Computed Substitution Series for a Nanobody Against the Flagellar Protein FliT of Rhodohalobacter sp. SW132

Target, flagellar protein FliT from Rhodohalobacter sp. SW132 (possibly one domain of it): MNNVQKQLDELIQKSSSILNELKNESPSIERIRETLDLRELNIEKLGMIASGFRMDELNENQQQIIREQFDRFADLHEQIETALKDELIRSRETLTSATRQRKAEQKYHVLEKPDITHF
Starting nanobody, numbered sequentially along the chain: QVQLQESGGGLVQAGGSLRLSCAASGSISSSYALTWYRQAPGKQREWVATMFIGNYPAYASSVEGRFTLSRDNAKNTVYLQMNSLKPEDTAVYYCNLFRRSVDYWGQGTQVTVSS

Modelled complex:
């Protein structure tokens, strides 16, 4: 297998792992972030080797395998973007609620502190 | 359903330039590869260039250094800038998208390079 196929296999595996984690009841954001970072290394490597890649030097079967791998990765990436967007929306709503509660608690705490202007 | 529309072909003298466009209908993730092929009369269709994973181009050796791919994601369009054209570049140029196991082809645009 050539280097392009190797990088695509790894991208597909990491992308599938991210999607599986996103299906969990309480997805680990840290695990997803770590896998995305590792996936970025595969993307960078693919970009470096793409300039030397010659699709026309492959036989028709090898060309089709690579086209299927790119298709598979692109489809998984679309699914990840959708799932992350949904997760970010849920996380933002949670953070916004927690921030409002923290600000309310902080304001209440400040009002309870002694006012030094009384001295 | 995806529809692809090529444009920008024409007649040009050797050494000249043309820019081909491939516009895709609908919202297609930039992660999908867009590929240019060409076919001269009596010859098999040959790979010219592919835009991988948004912005990583690869070229056939016969066109590398002369042709440049670029992408405008807002317009869902890939461009093929063809410089230093040679008579052997004469062909119908096709844009291709392979998505979810389906090949989508444009109608093709004729490029003719006169000596």
């Amino acid at each position: 297998m050539n280097n392009v196929q190797k990088q695509l296999d790894e991208l597909i595996q990491k992308s599938s792992s991210i999607l599986n984690e996103l299906k969990n009841e309480s997805p680990s954001i840290e695990r997803i972030r770590e896998t995305l970072d590792l996936r970025e290394l595969n993307i960078e490597k693919l970009g470096m080797i793409a300039s030397g890649f010659r699709m026309d030097e492959l036989n028709e079967n090898q060309q089709q395998i690579i086209r299927e791998q790119f298709d598979r990765f692109a489809d998984l990436h679309e699914q990840i973007e959708t799932a992350l967007k949904d997760e970010l929306i849920r996380s933002r709503e949670t953070l916004t609620s927690a921030t409002r509660q923290r600000k309310a608690e902080q304001k209440y705490h400040v009002l309870e502190k002694p006012d030094i202007t009384h001295f | 359903q995806v529809q692809l529309q090529e444009s920008g072909g024409g007649l040009v003298q050797a050494g000249g330039s043309l820019r081909l466009s491939c516009a895709a209908s609908g919202s297609i993730s930039s992660s999908y590869a867009l590929t240019w092929y060409r076919q001269a009369p009596g010859k098999q269709r040959e790979w010219v260039a592919t835009m991988f994973i948004g912005n990583y181009p690869a070229y056939a050796s016969s066109v590398e250094g002369r042709f440049t791919l670029s992408r405008d994601n807002a317009k869902n369009t890939v461009y093929l800038q063809m410089n230093s054209l040679k008579p052997e570049d004469t062909a119908v140029y096709y844009c291709n998208l392979f998505r979810r196991s389906v090949d989508y082809w444009g109608q093709g645009t004729q490029v003719t390079v006169s000596s």

The structures described here are computer models, and the effects on binding are estimates drawn from them; none has been tested by experiment.

Round 1 combined S31N, G54F and Y56I. In the starting nanobody, S31 in CDR1 packed against A74 and H77 of the target, G54 in CDR2 made no steady contact, and Y56, also in CDR2, lay against target residues I43 and G47. The combination was favored by the calculation and became the parent sequence. In the model, F54 reached I43, F73 and H77, while I56 covered L46 and G47. N31 made only slight contact with A74 and H77. The likeliest contribution is the new aromatic surface at position 54, which had offered the target no side chain before, but the three substitutions were not separated.

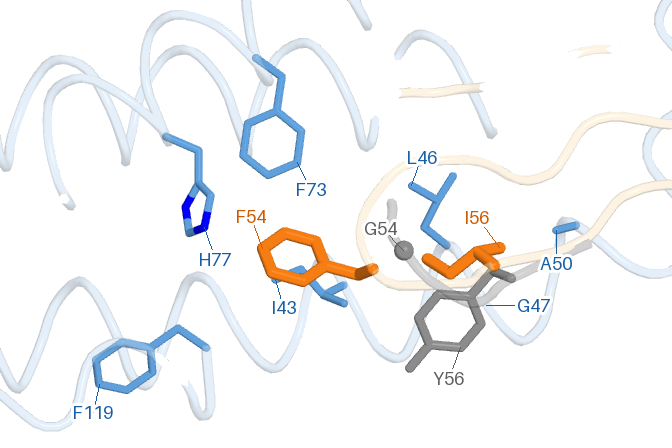
Close-up of Y56I and G54F, with the old side chains in gray, the new ones in orange and target residues including I43, L46, G47, F73 and H77 in blue. Here and below, any dashes link polar atoms that lie close in one sampled model; a bond that most other predictions lack is treated as absent in the text.

Round 2 combined F54K, R99K and S101D. In the parent sequence, F54 packed on I43, F73 and H77 of the target. R99 in CDR3 formed salt bridges with the target's D71 and E78 and lay against A74 and D75, and S101, also in CDR3, used its backbone to hydrogen-bond D71. The set was predicted to be harmless, about level with the parent sequence, and was not carried forward. K54 gained a salt bridge with the target's E40 and kept contact with I43, but K99 had only a light touch on D71. D101 kept the backbone hydrogen bond while sitting near E68, a like charge. Gains and losses of charge pairing may roughly have cancelled.

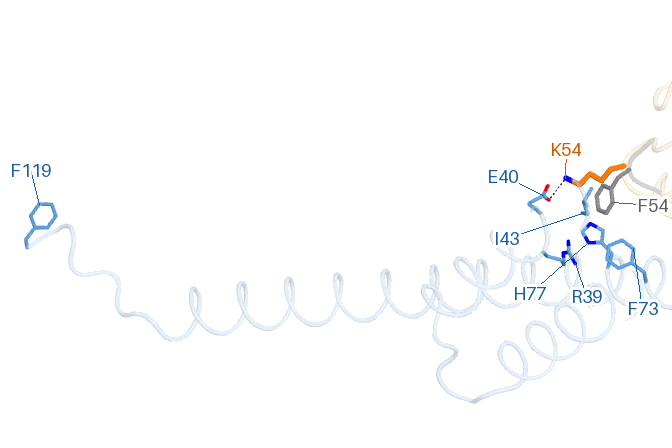
Close-up of F54K, with target residues including E40, I43, F73 and H77.

Round 3 combined F52V, F54M and R99L. F52 in CDR2 packed on F53 and F70 of the target; F54 and R99 had the contacts already described. Predicted binding was weaker than for the parent sequence, which was kept. V52 retained F70 but not F53, M54 retained I43 and F73 but not H77, and L99 hardly met D71. One plausible reason is that an uncharged side chain at position 99 cannot form salt bridges with the acidic residues there, although the two smaller CDR2 contacts may have contributed as well.

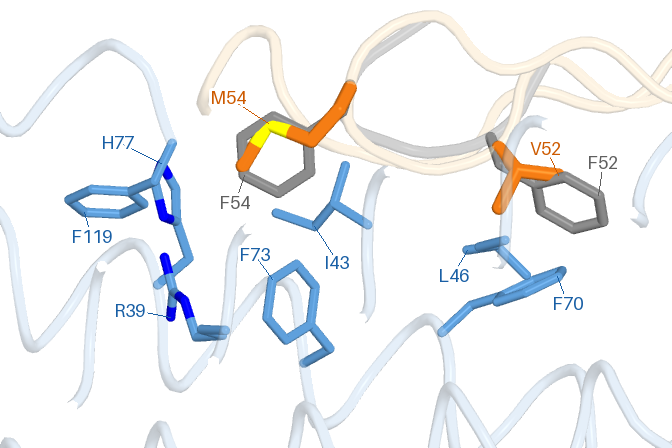
Close-up of F54M and F52V, with target residues including I43, F70, F73 and H77.

Round 4 tested F54K by itself, again replacing the side chain that packed on the target's I43, F73 and H77. By the score it was neither superior nor inferior in any clear way, and the parent sequence stayed. K54 once more paired with E40, this time without steady packing on I43. The new salt bridge probably made up for the lost aromatic contact, so lysine looks like an alternative at this position rather than an improvement.

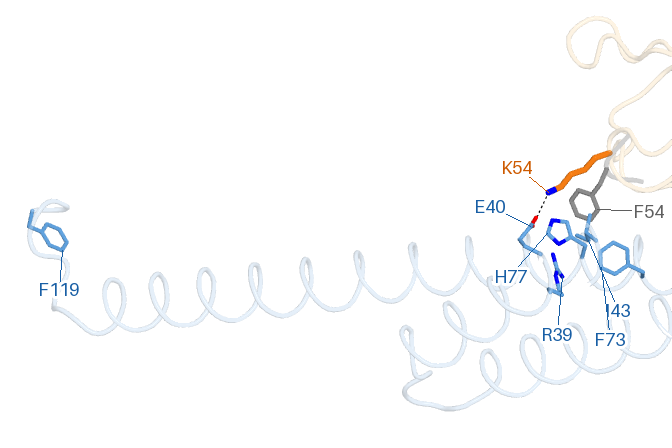
Close-up of F54K tested alone, with target residues including E40, I43, F73 and H77.

Round 5 combined N31S, F52L and R99P. N31 had only a faint contact with the target's A74 and H77, F52 packed on F53 and F70, and R99 held its salt bridges with D71 and E78. The combination was strongly disfavored by the calculation and was dropped. The nanobody settled in a different pose, with P99 against F53, M55 and F70 of the target, L52 against I43, F70 and F73, and S31 without steady contact. Proline removes the positive charge and also stiffens the loop, which may have favored the shift, but the trio does not show which member was responsible.

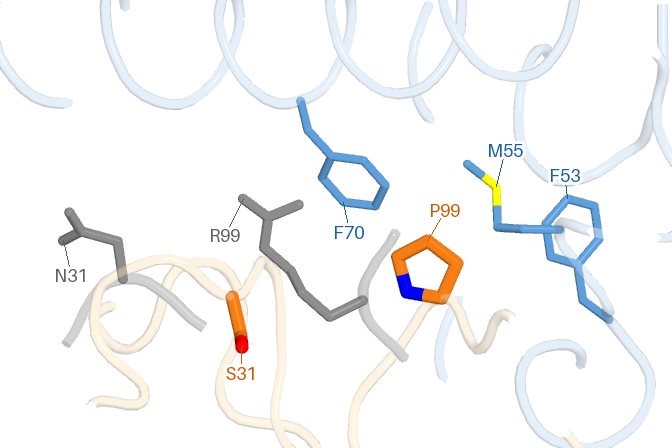
Close-up of R99P and N31S, the old binder laid onto the new pose, with target residues F53, M55 and F70.

Round 6 combined N31S, L34M and A58I. N31 made its faint contact with A74 and H77, L34 in CDR1 had no steady contact with the target, and A58 in CDR2 just grazed A50 and F53. The result was computed to be neither favorable nor unfavorable to any clear degree, and the parent sequence was retained. I58 packed more fully on A50 and F53, and S31 lay against A74, but F52 lost F53 and W47 lost R54. The larger side chain at position 58 perhaps gained surface at its neighbors' expense.

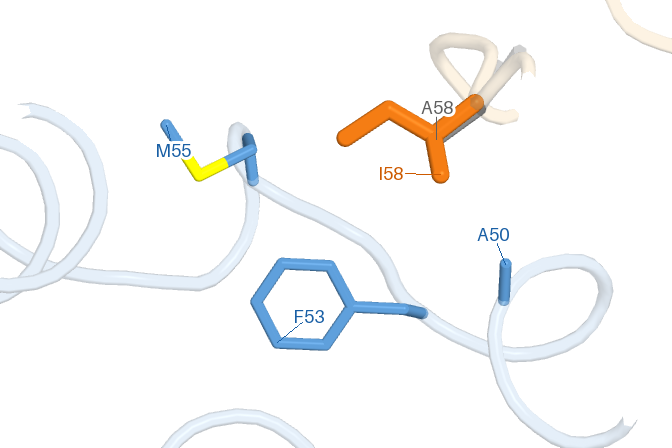
Close-up of A58I, with target residues A50, F53 and M55.

Round 7 combined N31T, F54D and R99N. The residues replaced were N31, with its slight contact, F54 on the target's I43, F73 and H77, and R99, paired with D71 and E78. The set was predicted to be very harmful and was not adopted. The model could not place the nanobody reliably, so no contacts can be read for the new residues. A plausible cause is electrostatic: D54 would bring a negative charge toward the region of E40, where lysine had found a partner, while N99 would give up a positive charge beside acidic residues.

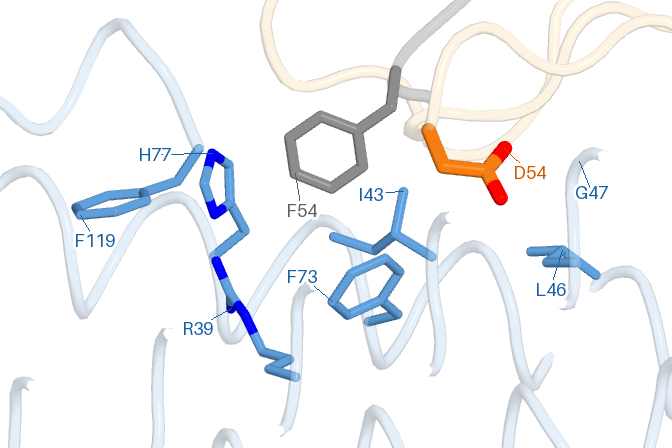
Close-up of F54D, the variant laid onto the earlier design's pose, with target residues including I43, L46, F73 and H77.

Round 8 combined F54L, S101K and D103A. F54 covered I43, F73 and H77 of the target, S101 made its backbone hydrogen bond to D71, and D103 in CDR3 formed a salt bridge with the target's R67. The trio was inferior by the score, and the parent sequence stayed in place. L54 still reached the same three residues and K101 kept the backbone hydrogen bond, whereas A103 had no steady contact. The lost salt bridge with R67 is the clearest candidate for the decline, though no single substitution was isolated.

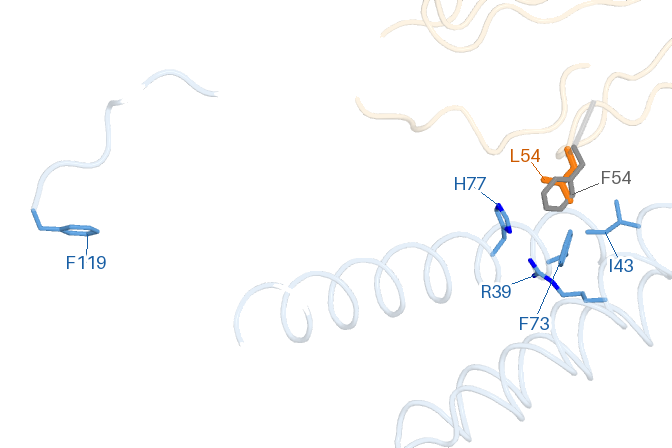
Close-up of F54L, with target residues including R39, I43, F73 and H77.

Round 9 combined F52H, I53L and S101Y. F52 packed on F53 and F70 of the target; its CDR2 neighbor I53 lay against F70, F73, A74 and H77; S101 hydrogen-bonded D71 through its backbone. This combination was computed to be unfavorable and went no further. H52 kept only F70, L53 kept only A74, and Y101 packed on E68 without the backbone hydrogen bond. Histidine is more polar than phenylalanine, which may suit this hydrophobic patch less well, but contacts shrank at all three positions.

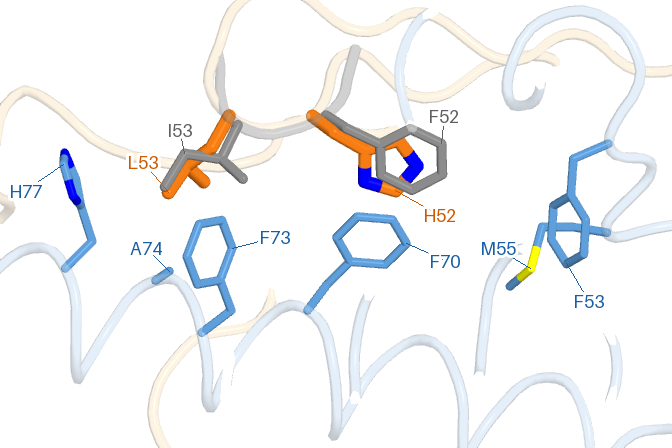
Close-up of I53L and F52H, with target residues including F53, F70, F73, A74 and H77.

Round 10 tested L34M alone. L34 sits in CDR1 and had no steady contact with the target. Predicted binding was stronger, and the variant became the new parent sequence. M34 did not touch the target either. Around it, N31 and Y32 now packed on A74 and Y32 hydrogen-bonded D75, while F52 lost F53, S29 lost its hydrogen bond to E78, and R99 lost its salt bridge with D71. Such mixed changes do not explain the gain; an indirect effect through the nanobody's own packing is possible but not shown.

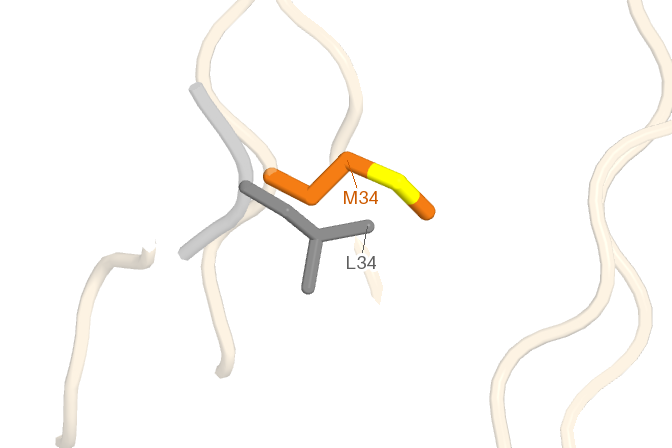
Close-up of L34M, where no target residue is close enough to be drawn.

Round 11 tested F98Q alone. F98 in CDR3 packed on R67, E68 and D71 of the target. The substitution was predicted to be harmless, with no clear difference from the parent sequence, which was kept. Q98 only skimmed R67 and D71. Elsewhere, T50 gained a hydrogen bond to R67 and the backbone of S61 gained one to D56, while Y59 lost its backbone hydrogen bond to R54. The aromatic ring at position 98 therefore seems dispensable, perhaps because the surface it covers is largely charged.

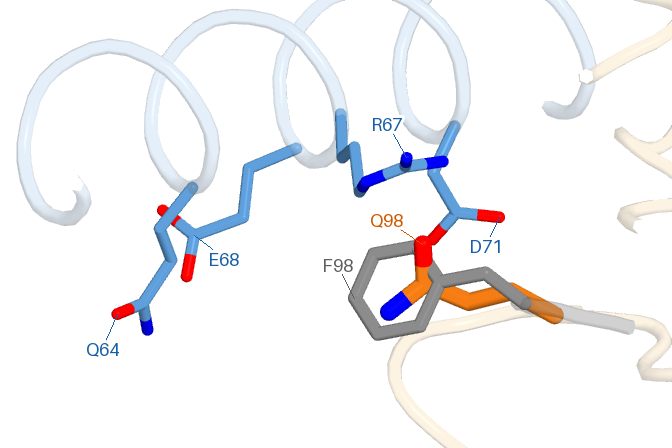
Close-up of F98Q, with target residues Q64, R67, E68 and D71.

Round 12 combined N31S, F54Y and S101A. In the new parent sequence N31 packed on the target's A74, F54 on I43, F73 and H77, and S101 hydrogen-bonded E68 as well as making its backbone hydrogen bond to D71. The calculation neither favored nor disfavored the set appreciably, and it was not taken up. Y54 kept I43 and F73 and added hydrogen bonds to R39 and to the backbone of H118 and F119. A101 lost E68 but kept the backbone hydrogen bond. The polar gains at Y54 may have been offset by losses elsewhere, including the hydrogen bond from Y32 to D75.

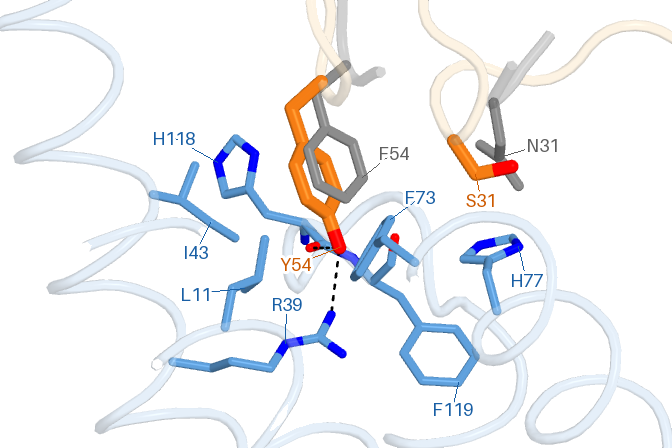
Close-up of F54Y and N31S, with target residues including R39, I43, F73, H77, H118 and F119.

Round 13 tested P57G alone. P57 in CDR2 had no more than a marginal contact with the target's A50. The variant was about equal to the parent sequence by the score, so the parent remained. G57 made the same marginal contact. With so little interface at stake, a near-neutral result fits the model.

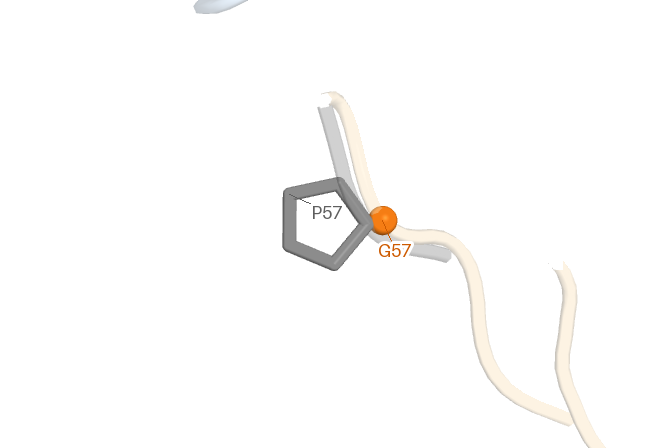
Close-up of P57G, where no target residue is close enough to be drawn.

Round 14 combined S29T, I53V and F98R. S29 in CDR1 was only lightly in contact with E78 of the target, I53 packed on F70, F73, A74 and H77, and F98 lay on R67, E68 and D71. The trio was predicted to be harmful, and the parent sequence was kept. T29 resembled S29, V53 held only F73 and A74, and R98 had slight contact with D71 alone. Arginine at position 98 adds a positive charge near the target's R67, a possible penalty that glutamine would not bring; the smaller side chain at position 53 may matter too.

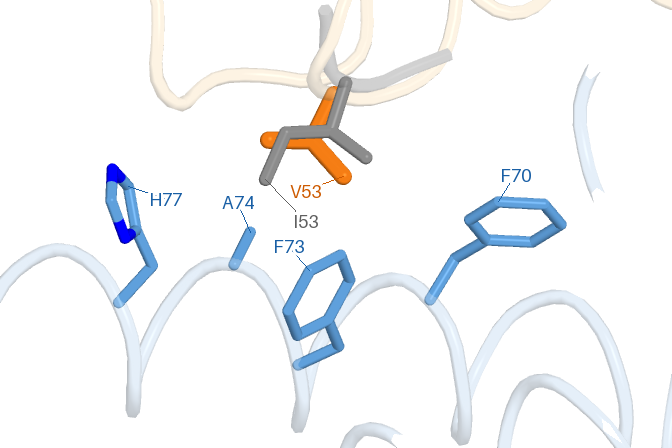
Close-up of I53V, with target residues F70, F73, A74 and H77.

Round 15 combined N31T, F52L and I56Y. N31 packed on A74 of the target, F52 on F70, and I56 on L46 and G47. The combination was disfavored by the calculation and set aside. Local contacts nevertheless grew: T31 met F73, A74 and H77, L52 met A50, F53 and F70, and Y56 met L46, G47 and A50. Y32 lost its hydrogen bonds to D75 and E78. The contacts give no convincing explanation for the poorer result, a reminder that more packing need not mean stronger predicted binding.

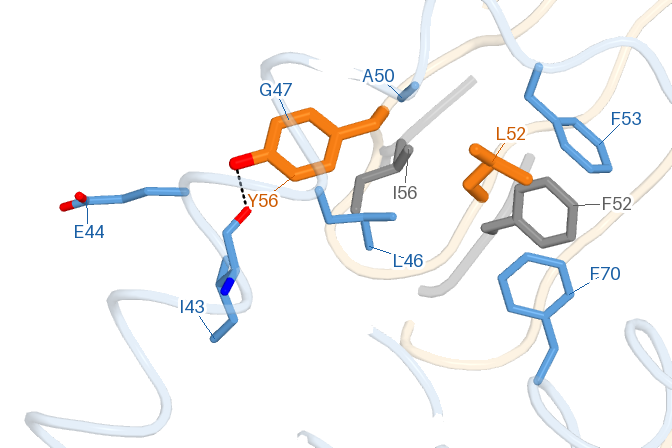
Close-up of I56Y and F52L, with target residues including L46, G47, A50, F53 and F70.

Round 16 combined Y32G, F52W and P57G. Y32 in CDR1 packed on A74 and D75 of the target and hydrogen-bonded D75 and E78, F52 packed on F70, and P57 made marginal contact with A50. The set was computed to be favorable and became the parent sequence. G32 had no steady contact, W52 packed on M55 and F70, and G57 grazed A50 and S51. S29 and N31 each hydrogen-bonded E78, and R99 regained its salt bridge with D71. Tryptophan's larger aromatic surface may suit M55 and F70, but the gain belongs to the combination.

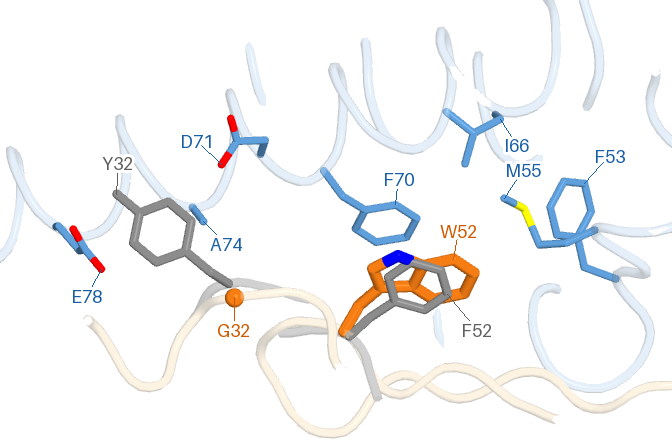
Close-up of F52W and Y32G, with target residues including M55, F70, D71, A74 and E78.

Round 17 combined I56Y, R99I and S101G. I56 packed on L46, G47 and F70 of the target; R99 formed salt bridges with D71, D75 and E78; S101 hydrogen-bonded E68 and, through its backbone, D71. Predicted binding was weaker, and the parent sequence stood. Y56 hydrogen-bonded the backbone of I43 and packed on L46, G47 and A50, I99 scarcely met D71, and G101 kept only the backbone hydrogen bond. The loss of positive charge at position 99 is a likely factor, though not an isolated one.

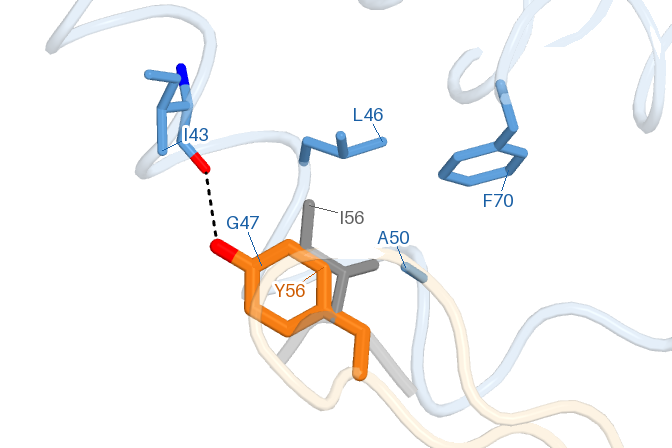
Close-up of I56Y, with target residues including I43, L46, G47, A50 and F70.

The best design overall was therefore the product of round 16, which carries S31N, Y32G, L34M, F52W, G54F, Y56I and P57G and is far superior to the starting nanobody by the score.

Final nanobody: QVQLQESGGGLVQAGGSLRLSCAASGSISSNGAMTWYRQAPGKQREWVATMWIFNIGAYASSVEGRFTLSRDNAKNTVYLQMNSLKPEDTAVYYCNLFRRSVDYWGQGTQVTVSS

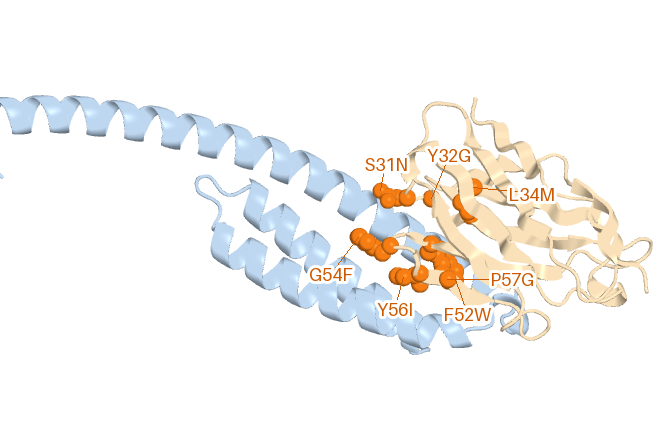
The whole final complex, with the target in pale blue, the binder in pale orange and the side chains that differ from the start as orange spheres.

Taken together, the predictions favor a binder that sets a hydrophobic CDR2 against the target's I43, L46, G47, M55, F70 and F73, and a positively charged CDR3 against its acidic D71, D75 and E78. At position 52 they favor a broad aromatic side chain: tryptophan came with a gain, whereas valine, leucine and histidine appeared only in weaker combinations. Isoleucine is the safer choice at position 53, since leucine and valine both came in unfavorable sets. Position 54 accepts phenylalanine or, through E40, lysine; tyrosine was tolerated in company, and aspartate is best avoided. Isoleucine is preferred to tyrosine at position 56, though never tested alone.

In CDR3, arginine at position 99 is the choice to keep. Lysine was tolerated in one combination, but every set with leucine, isoleucine, asparagine or proline there did worse. D103 is worth retaining for its salt bridge with R67. At position 101, serine is a sound default: alanine and aspartate were tolerated in company, while lysine, tyrosine and glycine came in poorer sets. Position 98 does not require an aromatic residue, but arginine there is a risk. In CDR1, methionine at position 34 helped on its own without touching the target, and Y32 proved replaceable in a favorable set despite its hydrogen bonds. Contact counts alone are thus a poor guide; matching charge and hydrophobic surface at the central positions is what the predictions reward.